Engineer: The target is a CULT domain-containing protein from Gammaproteobacteria, with this sequence: MDYLDKKPPSPPPDTVERWLPDLADPLTDTQAGPEVIDGEPQVRCRACLNQLTSSSELIPVEGVCQHFFTNPEGIGFDLQTYLRVPGVELGGSPTEYFSWFPGFAWQHAFCRRCHGQMGWYFSCDGEAGFFGLITDRLLLD

The starting design is a 93-residue minibinder: QEKSFRERFDEVEERLLEALREKGAERFAKILKDNADEILEELEFDEDEERLAFIFLSQFFGPMEIESEEDILRKLKEDDDYFAAFVERLARQ

Folding the sequences together gives this model.
Amino acid sequence: MDYLDKKPPSPPPDTVERWLPDLADPLTDTQAGPEVIDGEPQVRCRACLNQLTSSSELIPVEGVCQHFFTNPEGIGFDLQTYLRVPGVELGGSPTEYFSWFPGFAWQHAFCRRCHGQMGWYFSCDGEAGFFGLITDRLLLD
Amino acid sequence: QEKSFRERFDEVEERLLEALREKGAERFAKILKDNADEILEELEFDEDEERLAFIFLSQFFGPMEIESEEDILRKLKEDDDYFAAFVERLARQ
Repeated sequence: MDYLDKKPPSPPPDTVERWLPDLADPLTDTQAGPEVIDGEPQVRCRACLNQLTSSSELIPVEGVCQHFFTNPEGIGFDLQTYLRVPGVELGGSPTEYFSWFPGFAWQHAFCRRCHGQMGWYFSCDGEAGFFGLITDRLLLD
Repeated sequence: QEKSFRERFDEVEERLLEALREKGAERFAKILKDNADEILEELEFDEDEERLAFIFLSQFFGPMEIESEEDILRKLKEDDDYFAAFVERLARQ
């Protein structure tokens, strides 16, 4: 009955140990909102074409830049992980409920222009945060 | 004069948390389950604020697609385990 007692099984421990985030301070940069582009392919909101970030911000998390997760309802999400995404705003207080990255809280991330959901921001005290953007909501050019 | 998306979201959260504290977790959850409009109308939320309210409430169920506001309410009505979990999570606020 209590969903707190029925958490998904933890991923294998070796996936967490293989990656340490860059310790730059991306949180303040990811809240800025202006365009990040300088000659790199752009990553835009598919719905409104707002620039979200550039391909140079793509980073590996746990060794890979692309992740597939399911939420507690069985809905699958294909994510690309980015260090900075100035084109989004965060919503909600950070929460660890059913986080896909152990030890990281998450917040919803919304396009600054149209406020469509783009993915989530994952944060952990003392470590650099990162974004998981829902791939099929992006336009990659 | 015009409030940012983040400022409006923070205000909606604060008002929901105030209603939660006033009613208590079980009563707040039961009103949402039985008649969510009662809380939304009491707080005088417009359509945009209702969306932000459900974004906040969705966090109690894990990462999810926000466009599924009706799914949250449906699950509260149809699944006693979801309702009980929601009550427990609200009580921790």

What is the site like?

Analyst: It spans strands carrying the target's W106, H108, F110 and W120, and loops carrying Y97, F98 and W100. Alongside these aromatic residues, the target offers polar N71 and Q117 and charged E73, E89 and R137. Every structure and outcome here is a prediction, and none comes from measurement.

Engineer: The first trial is F28I/A29Y/R89E. Binder F28 and A29, in helix 2, have no lasting target contact, while R89, in helix 6, lies against target Y97 and F98. What happens?

Analyst: It ranks far lower than the start, and the binder cannot be placed reliably. Arginine may suit those aromatic rings better than glutamate does, but the helix 2 changes could also disturb the fold.

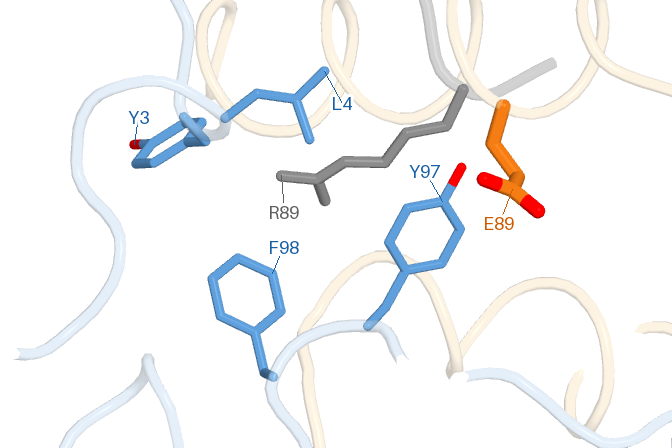
R89E with the variant laid onto the earlier pose, showing the old side chain in gray, the new in orange, and target Y3, L4, Y97 and F98 in blue. These views use one predicted model apiece and draw its polar contacts as dashes; a bond that most other predictions lack is treated as absent in the text.

Engineer: What about I66M? This binder loop residue touches target H108 and Q117, and its backbone hydrogen-bonds to Q117.

Analyst: That is expected to hurt badly. No dependable pose emerges. Perhaps branched isoleucine steadies the loop in a way flexible methionine cannot.

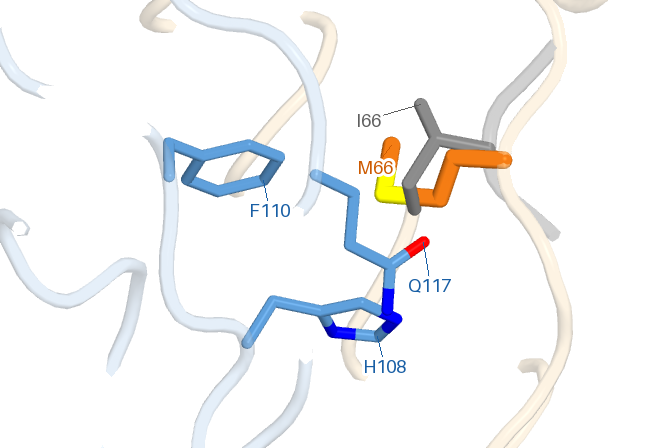
I66M beside target H108, F110 and Q117.

Engineer: And D79A, at a binder loop position without steady target contact?

Analyst: It ranks lower, with an uncertain placement. The contacts do not explain why, though aspartate might support the binder's own loop.

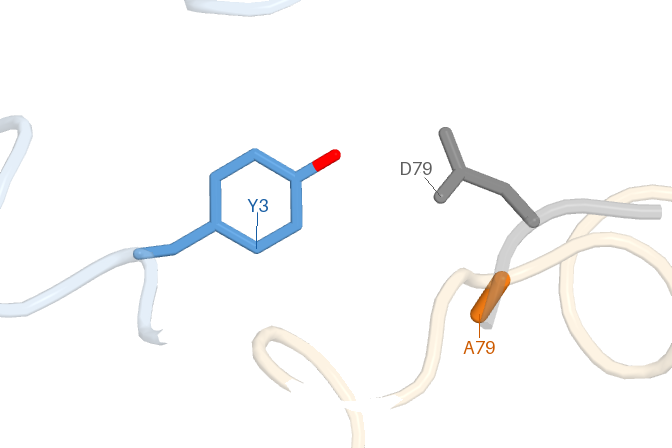
D79A laid onto the earlier pose, near target Y3.

Engineer: Binder loop residue E65 rests against target F77 and R137, forming a salt bridge with the arginine. How does E65Q fare?

Analyst: About level, so the starting design remains the current lead. Glutamine touches both residues without the salt bridge, suggesting that the charge is dispensable here.

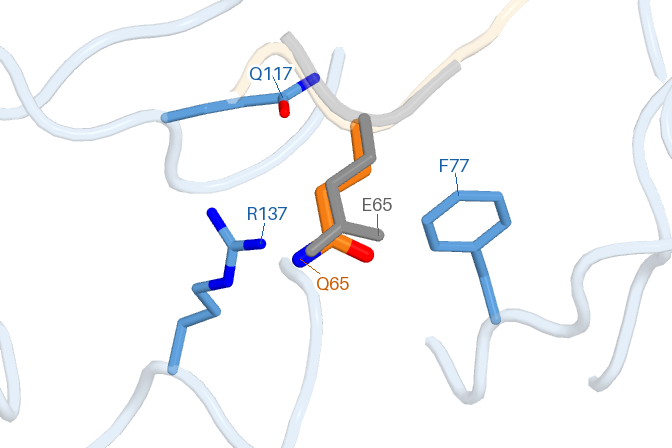
E65Q with target F77, Q117 and R137.

Engineer: In the same loop, E67 also forms a salt bridge with target R137. What does E67D do?

Analyst: It ranks higher and becomes the current lead. The shorter aspartate has no lasting target contact, and binder S58 and I66 lose contacts with target H108. However, binder Y82 now touches and hydrogen-bonds to target E73, so the benefit may come from a shift in how the binder sits.

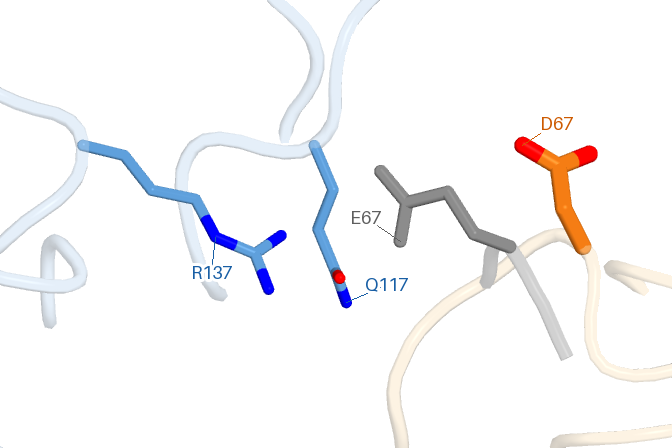
E67D near target Q117 and R137.

Engineer: Next is I55A/M64S/E65D. Binder I55, in helix 4, leans on target H108 and F110. In the loop, M64's backbone hydrogen-bonds to target Q117, and E65 meets F77 and R137.

Analyst: Together they are expected to help, and all are carried forward. A55 only grazes H108 and F110, while S64 and D65 preserve their predecessors' contacts. Binder I66 regains H108, although K75 loses its salt bridge to target E73. Smaller side chains may let the loop settle, but no single change can take the credit.

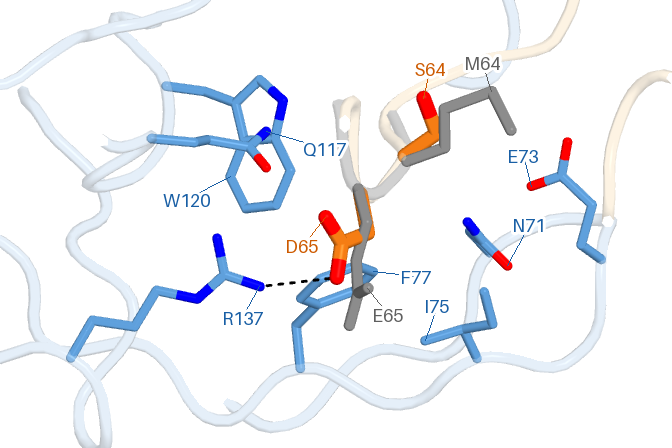
M64S/E65D amid target residues including F77, Q117 and R137.

Engineer: Binder F60, in helix 4, brushes target Y97. What comes of F60M?

Analyst: The ranking hardly moves, and F60 stays. Methionine skims target Y97 and F98. Binder K75 recovers its salt bridge while Q59 loses contacts with target S93 and H108, possibly an even trade.

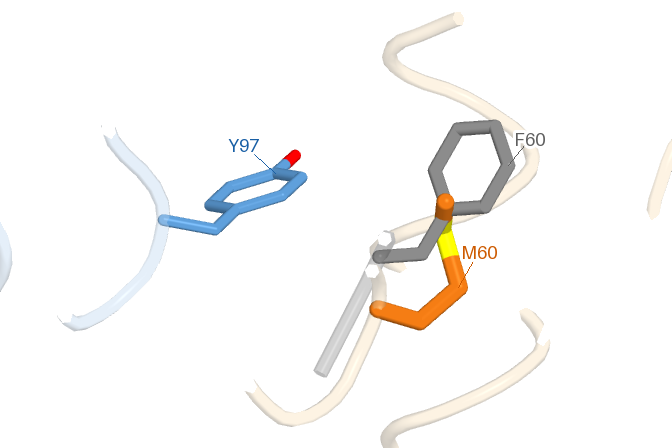
F60M beside target Y97.

Engineer: How about R6H, in binder helix 1? The arginine lightly touches target E89, L90, G91, G92 and Q107.

Analyst: It ranks about the same and is not kept. Histidine retains faint contact with E89 and L90, so the arginine's longer reach probably adds little in this design.

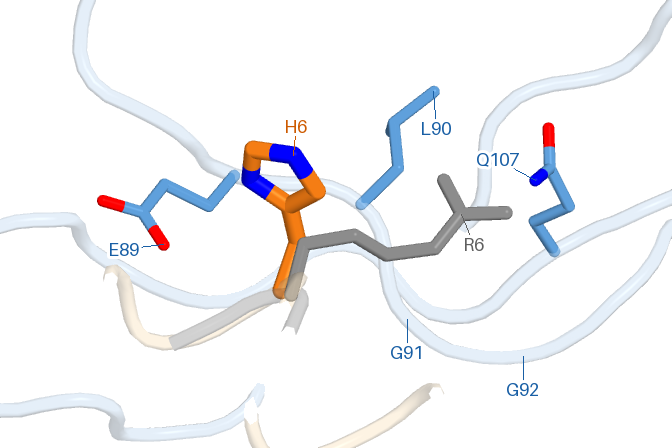
R6H with target E89, L90, G91, G92 and Q107.

Engineer: Then F5L/R89D. Binder F5, in helix 1, sits against target E89, F110 and H115, and R89 still meets Y97 and F98.

Analyst: This pair ranks far lower. Leucine keeps the same partners, but D89 loses F98, and binder Q59 loses target H108. An acid at position 89 again looks like a poor match for aromatic rings, although neither trial isolates it.

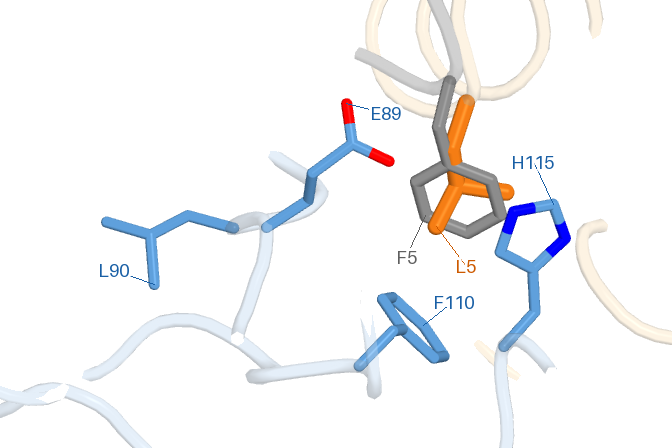
F5L against target E89, L90, F110 and H115.

Engineer: Binder E13, also in helix 1, just reaches target G92 and S93. What about E13D?

Analyst: It is expected to hurt. Aspartate brushes only G92, and binder Q59 loses target H108. Glutamate's extra methylene may be needed to reach S93.

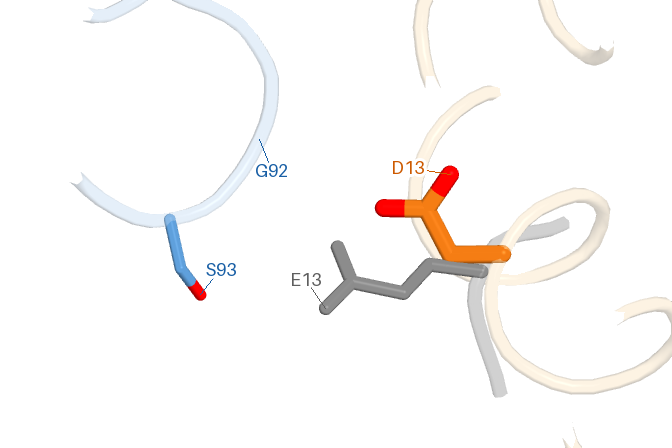
E13D near target G92 and S93.

Engineer: In binder helix 4, F61 makes glancing contact with target P72, E73 and F98. Where does F61I land?

Analyst: It ranks higher, giving a new current lead. Isoleucine has the same light contacts, so the effect is probably indirect. Hydrogen bonds appear from binder Q59's backbone to target T95 and from binder R74 to target E73's backbone. Binder A55 also settles against target H108 as Q59 and I66 leave it.

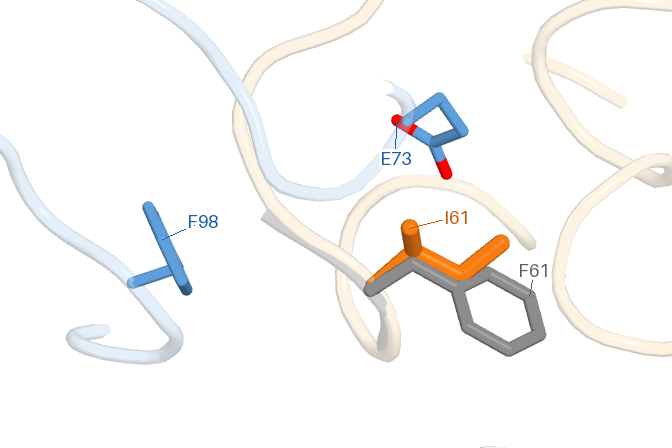
F61I beside target E73 and F98.

Engineer: Now P63M/I66N, in the binder loop. P63 nestles among target F98, W100, W106 and W120, with a backbone hydrogen bond to N71. I66 touches target F110 and Q117, its backbone bonded to the latter.

Analyst: The variant ranks far lower and has no trustworthy pose. Proline's rigid ring plausibly fits the aromatic pocket while shaping the loop, and asparagine would remove a hydrophobic contact. Either change could be responsible.

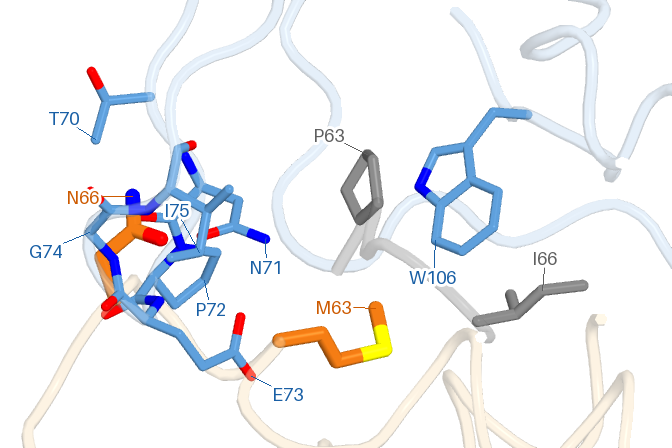
P63M/I66N laid onto the earlier pose, with target residues including N71, P72, E73 and W106.

Engineer: What of A55S/R74Y? Binder A55 touches target H108 and hydrogen-bonds to it through the backbone. R74, in helix 5, bonds to target E73's backbone.

Analyst: It is roughly a tie, so the current lead stands. Serine hydrogen-bonds to H108, while tyrosine finds no steady partner. The binder loop gains hydrogen bonds as F9, S58 and Q59 lose contacts, which may cancel out.

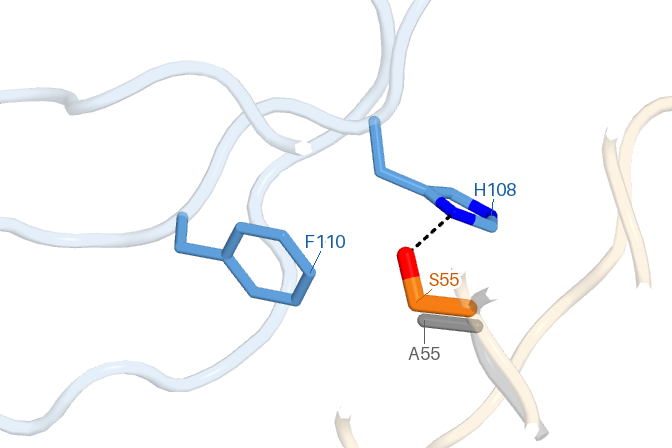
A55S with target H108 and F110.

Engineer: And F5I/F56T? Binder F5 still contacts target E89, F110 and H115, while F56, in helix 4, grazes H108.

Analyst: The pair ranks higher, and both changes join the current lead. I5 keeps those partners, and T56 has no stable target contact. Binder S4 and R6 now engage target E89, and binder L52 meets F110, though Q59 loses target W106. Trimming the rings may let helices 1 and 4 sit closer to the target, but the separate effects are unknown.

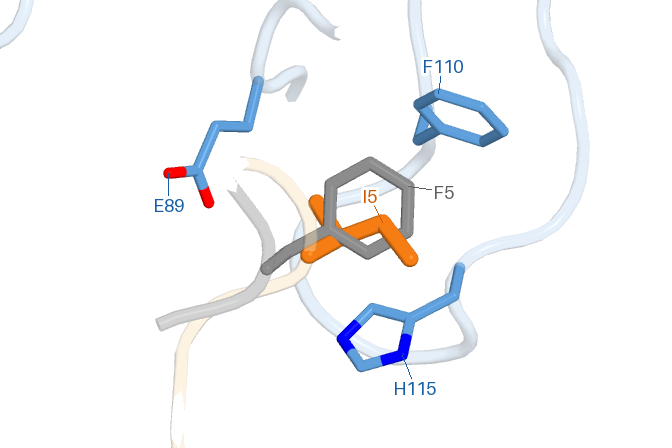
F5I with the old binder laid onto the new pose, beside target E89, F110 and H115.

Engineer: Binder R74 now only brushes target E73. What happens with R74K?

Analyst: It is expected to hurt greatly, and the placement becomes unreliable. The contacts offer no clear reason: lysine keeps the charge, and tyrosine is tolerated here alongside A55S in the earlier design.

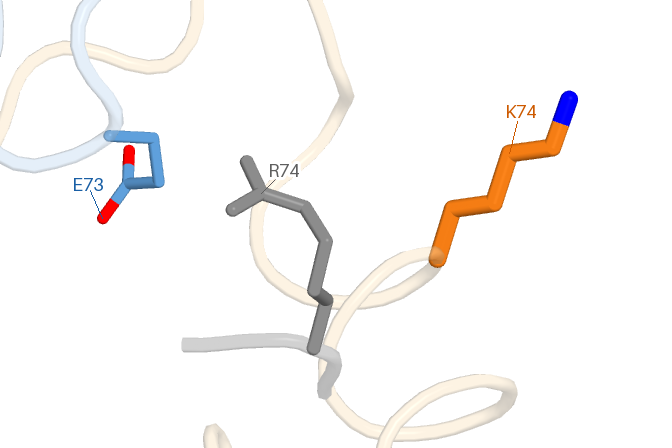
R74K laid onto the earlier pose, near target E73.

Engineer: Consider I5F/Y82A. Binder I5 touches target E89, F110 and H115. Y82, in helix 6, rests on target P72 and E73 and hydrogen-bonds to E73.

Analyst: That ranks far lower. F5 keeps the same partners, but the contacts recently gained by binder S4, R6 and L52 disappear. A82 merely skims target Y97. Losing tyrosine's ring and hydroxyl is a likely cost, though restoring phenylalanine may contribute.

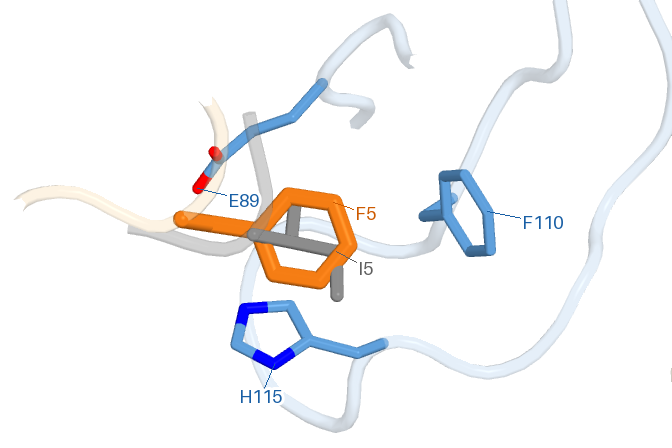
I5F against target E89, F110 and H115.

Engineer: Binder K75, in helix 5, lies against target E73. How does K75V compare?

Analyst: It ranks far lower, leaving no convincing pose. A long, positive side chain probably suits that acidic neighbor, and valine is also less favorable in a helix.

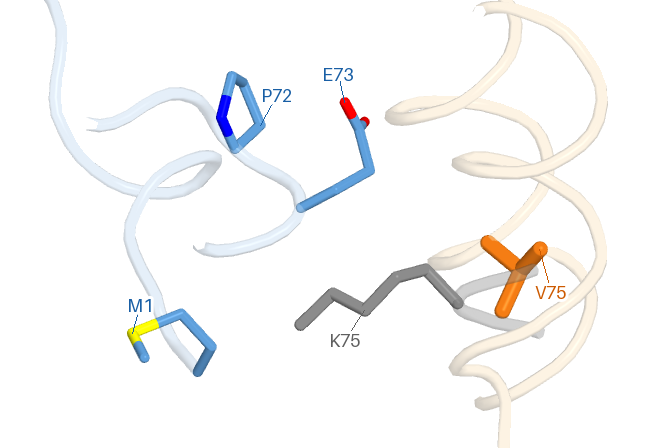
K75V laid onto the earlier pose, with target M1, P72 and E73.

Engineer: Which design comes out best overall?

Analyst: The one carrying F5I/I55A/F56T/F61I/M64S/E65D/E67D. It ranks far higher than the start, and its interface is predicted with confidence.

Its sequence is: QEKSIRERFDEVEERLLEALREKGAERFAKILKDNADEILEELEFDEDEERLAFATLSQFIGPSDIDSEEDILRKLKEDDDYFAAFVERLARQ

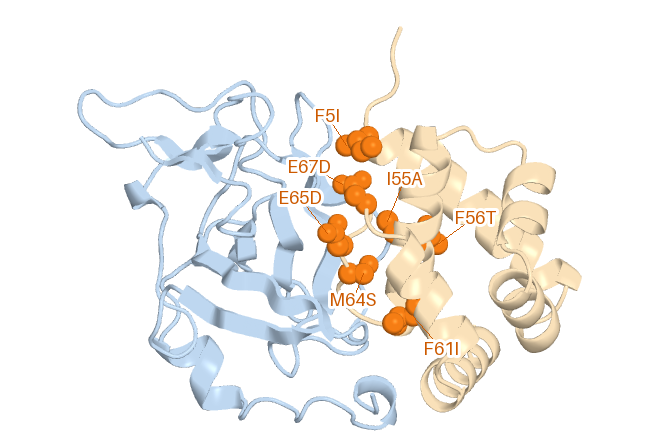
The final complex, with the target in pale blue, the binder in pale orange and side chains that differ from the start as orange spheres.

Engineer: So what does this target want from a binder?

Analyst: The predictions favor a loop that sets P63 among the target's F98, W100, W106 and W120, with backbone hydrogen bonds to target N71 and Q117 and isoleucine at position 66. Hydrophobic binder residues I5, F9 and L52 cover target F110, while small A55 and polar S58 meet H108. Binder E13 and Q59 supply long polar side chains for target S93, S4 and R6 engage target E89, and R51 bonds to target H115's backbone. Around target E73, the favored binder residues are R74, K75 and Y82, and R89 is retained beside target Y97.

The predictions also favor aspartate at binder position 67, isoleucine at 61, and the smaller side chains introduced together at 55, 64 and 65 and at 5 and 56. Salt bridges to target R137 appear individually dispensable. The changes to avoid are I66M, E13D, R74K, K75V and D79A, which show that even a conservative swap, or one outside the interface, can be expected to hurt. Replacing P63, removing Y82's ring or putting an acid at position 89 also looks unfavorable, though that evidence comes only from combined changes.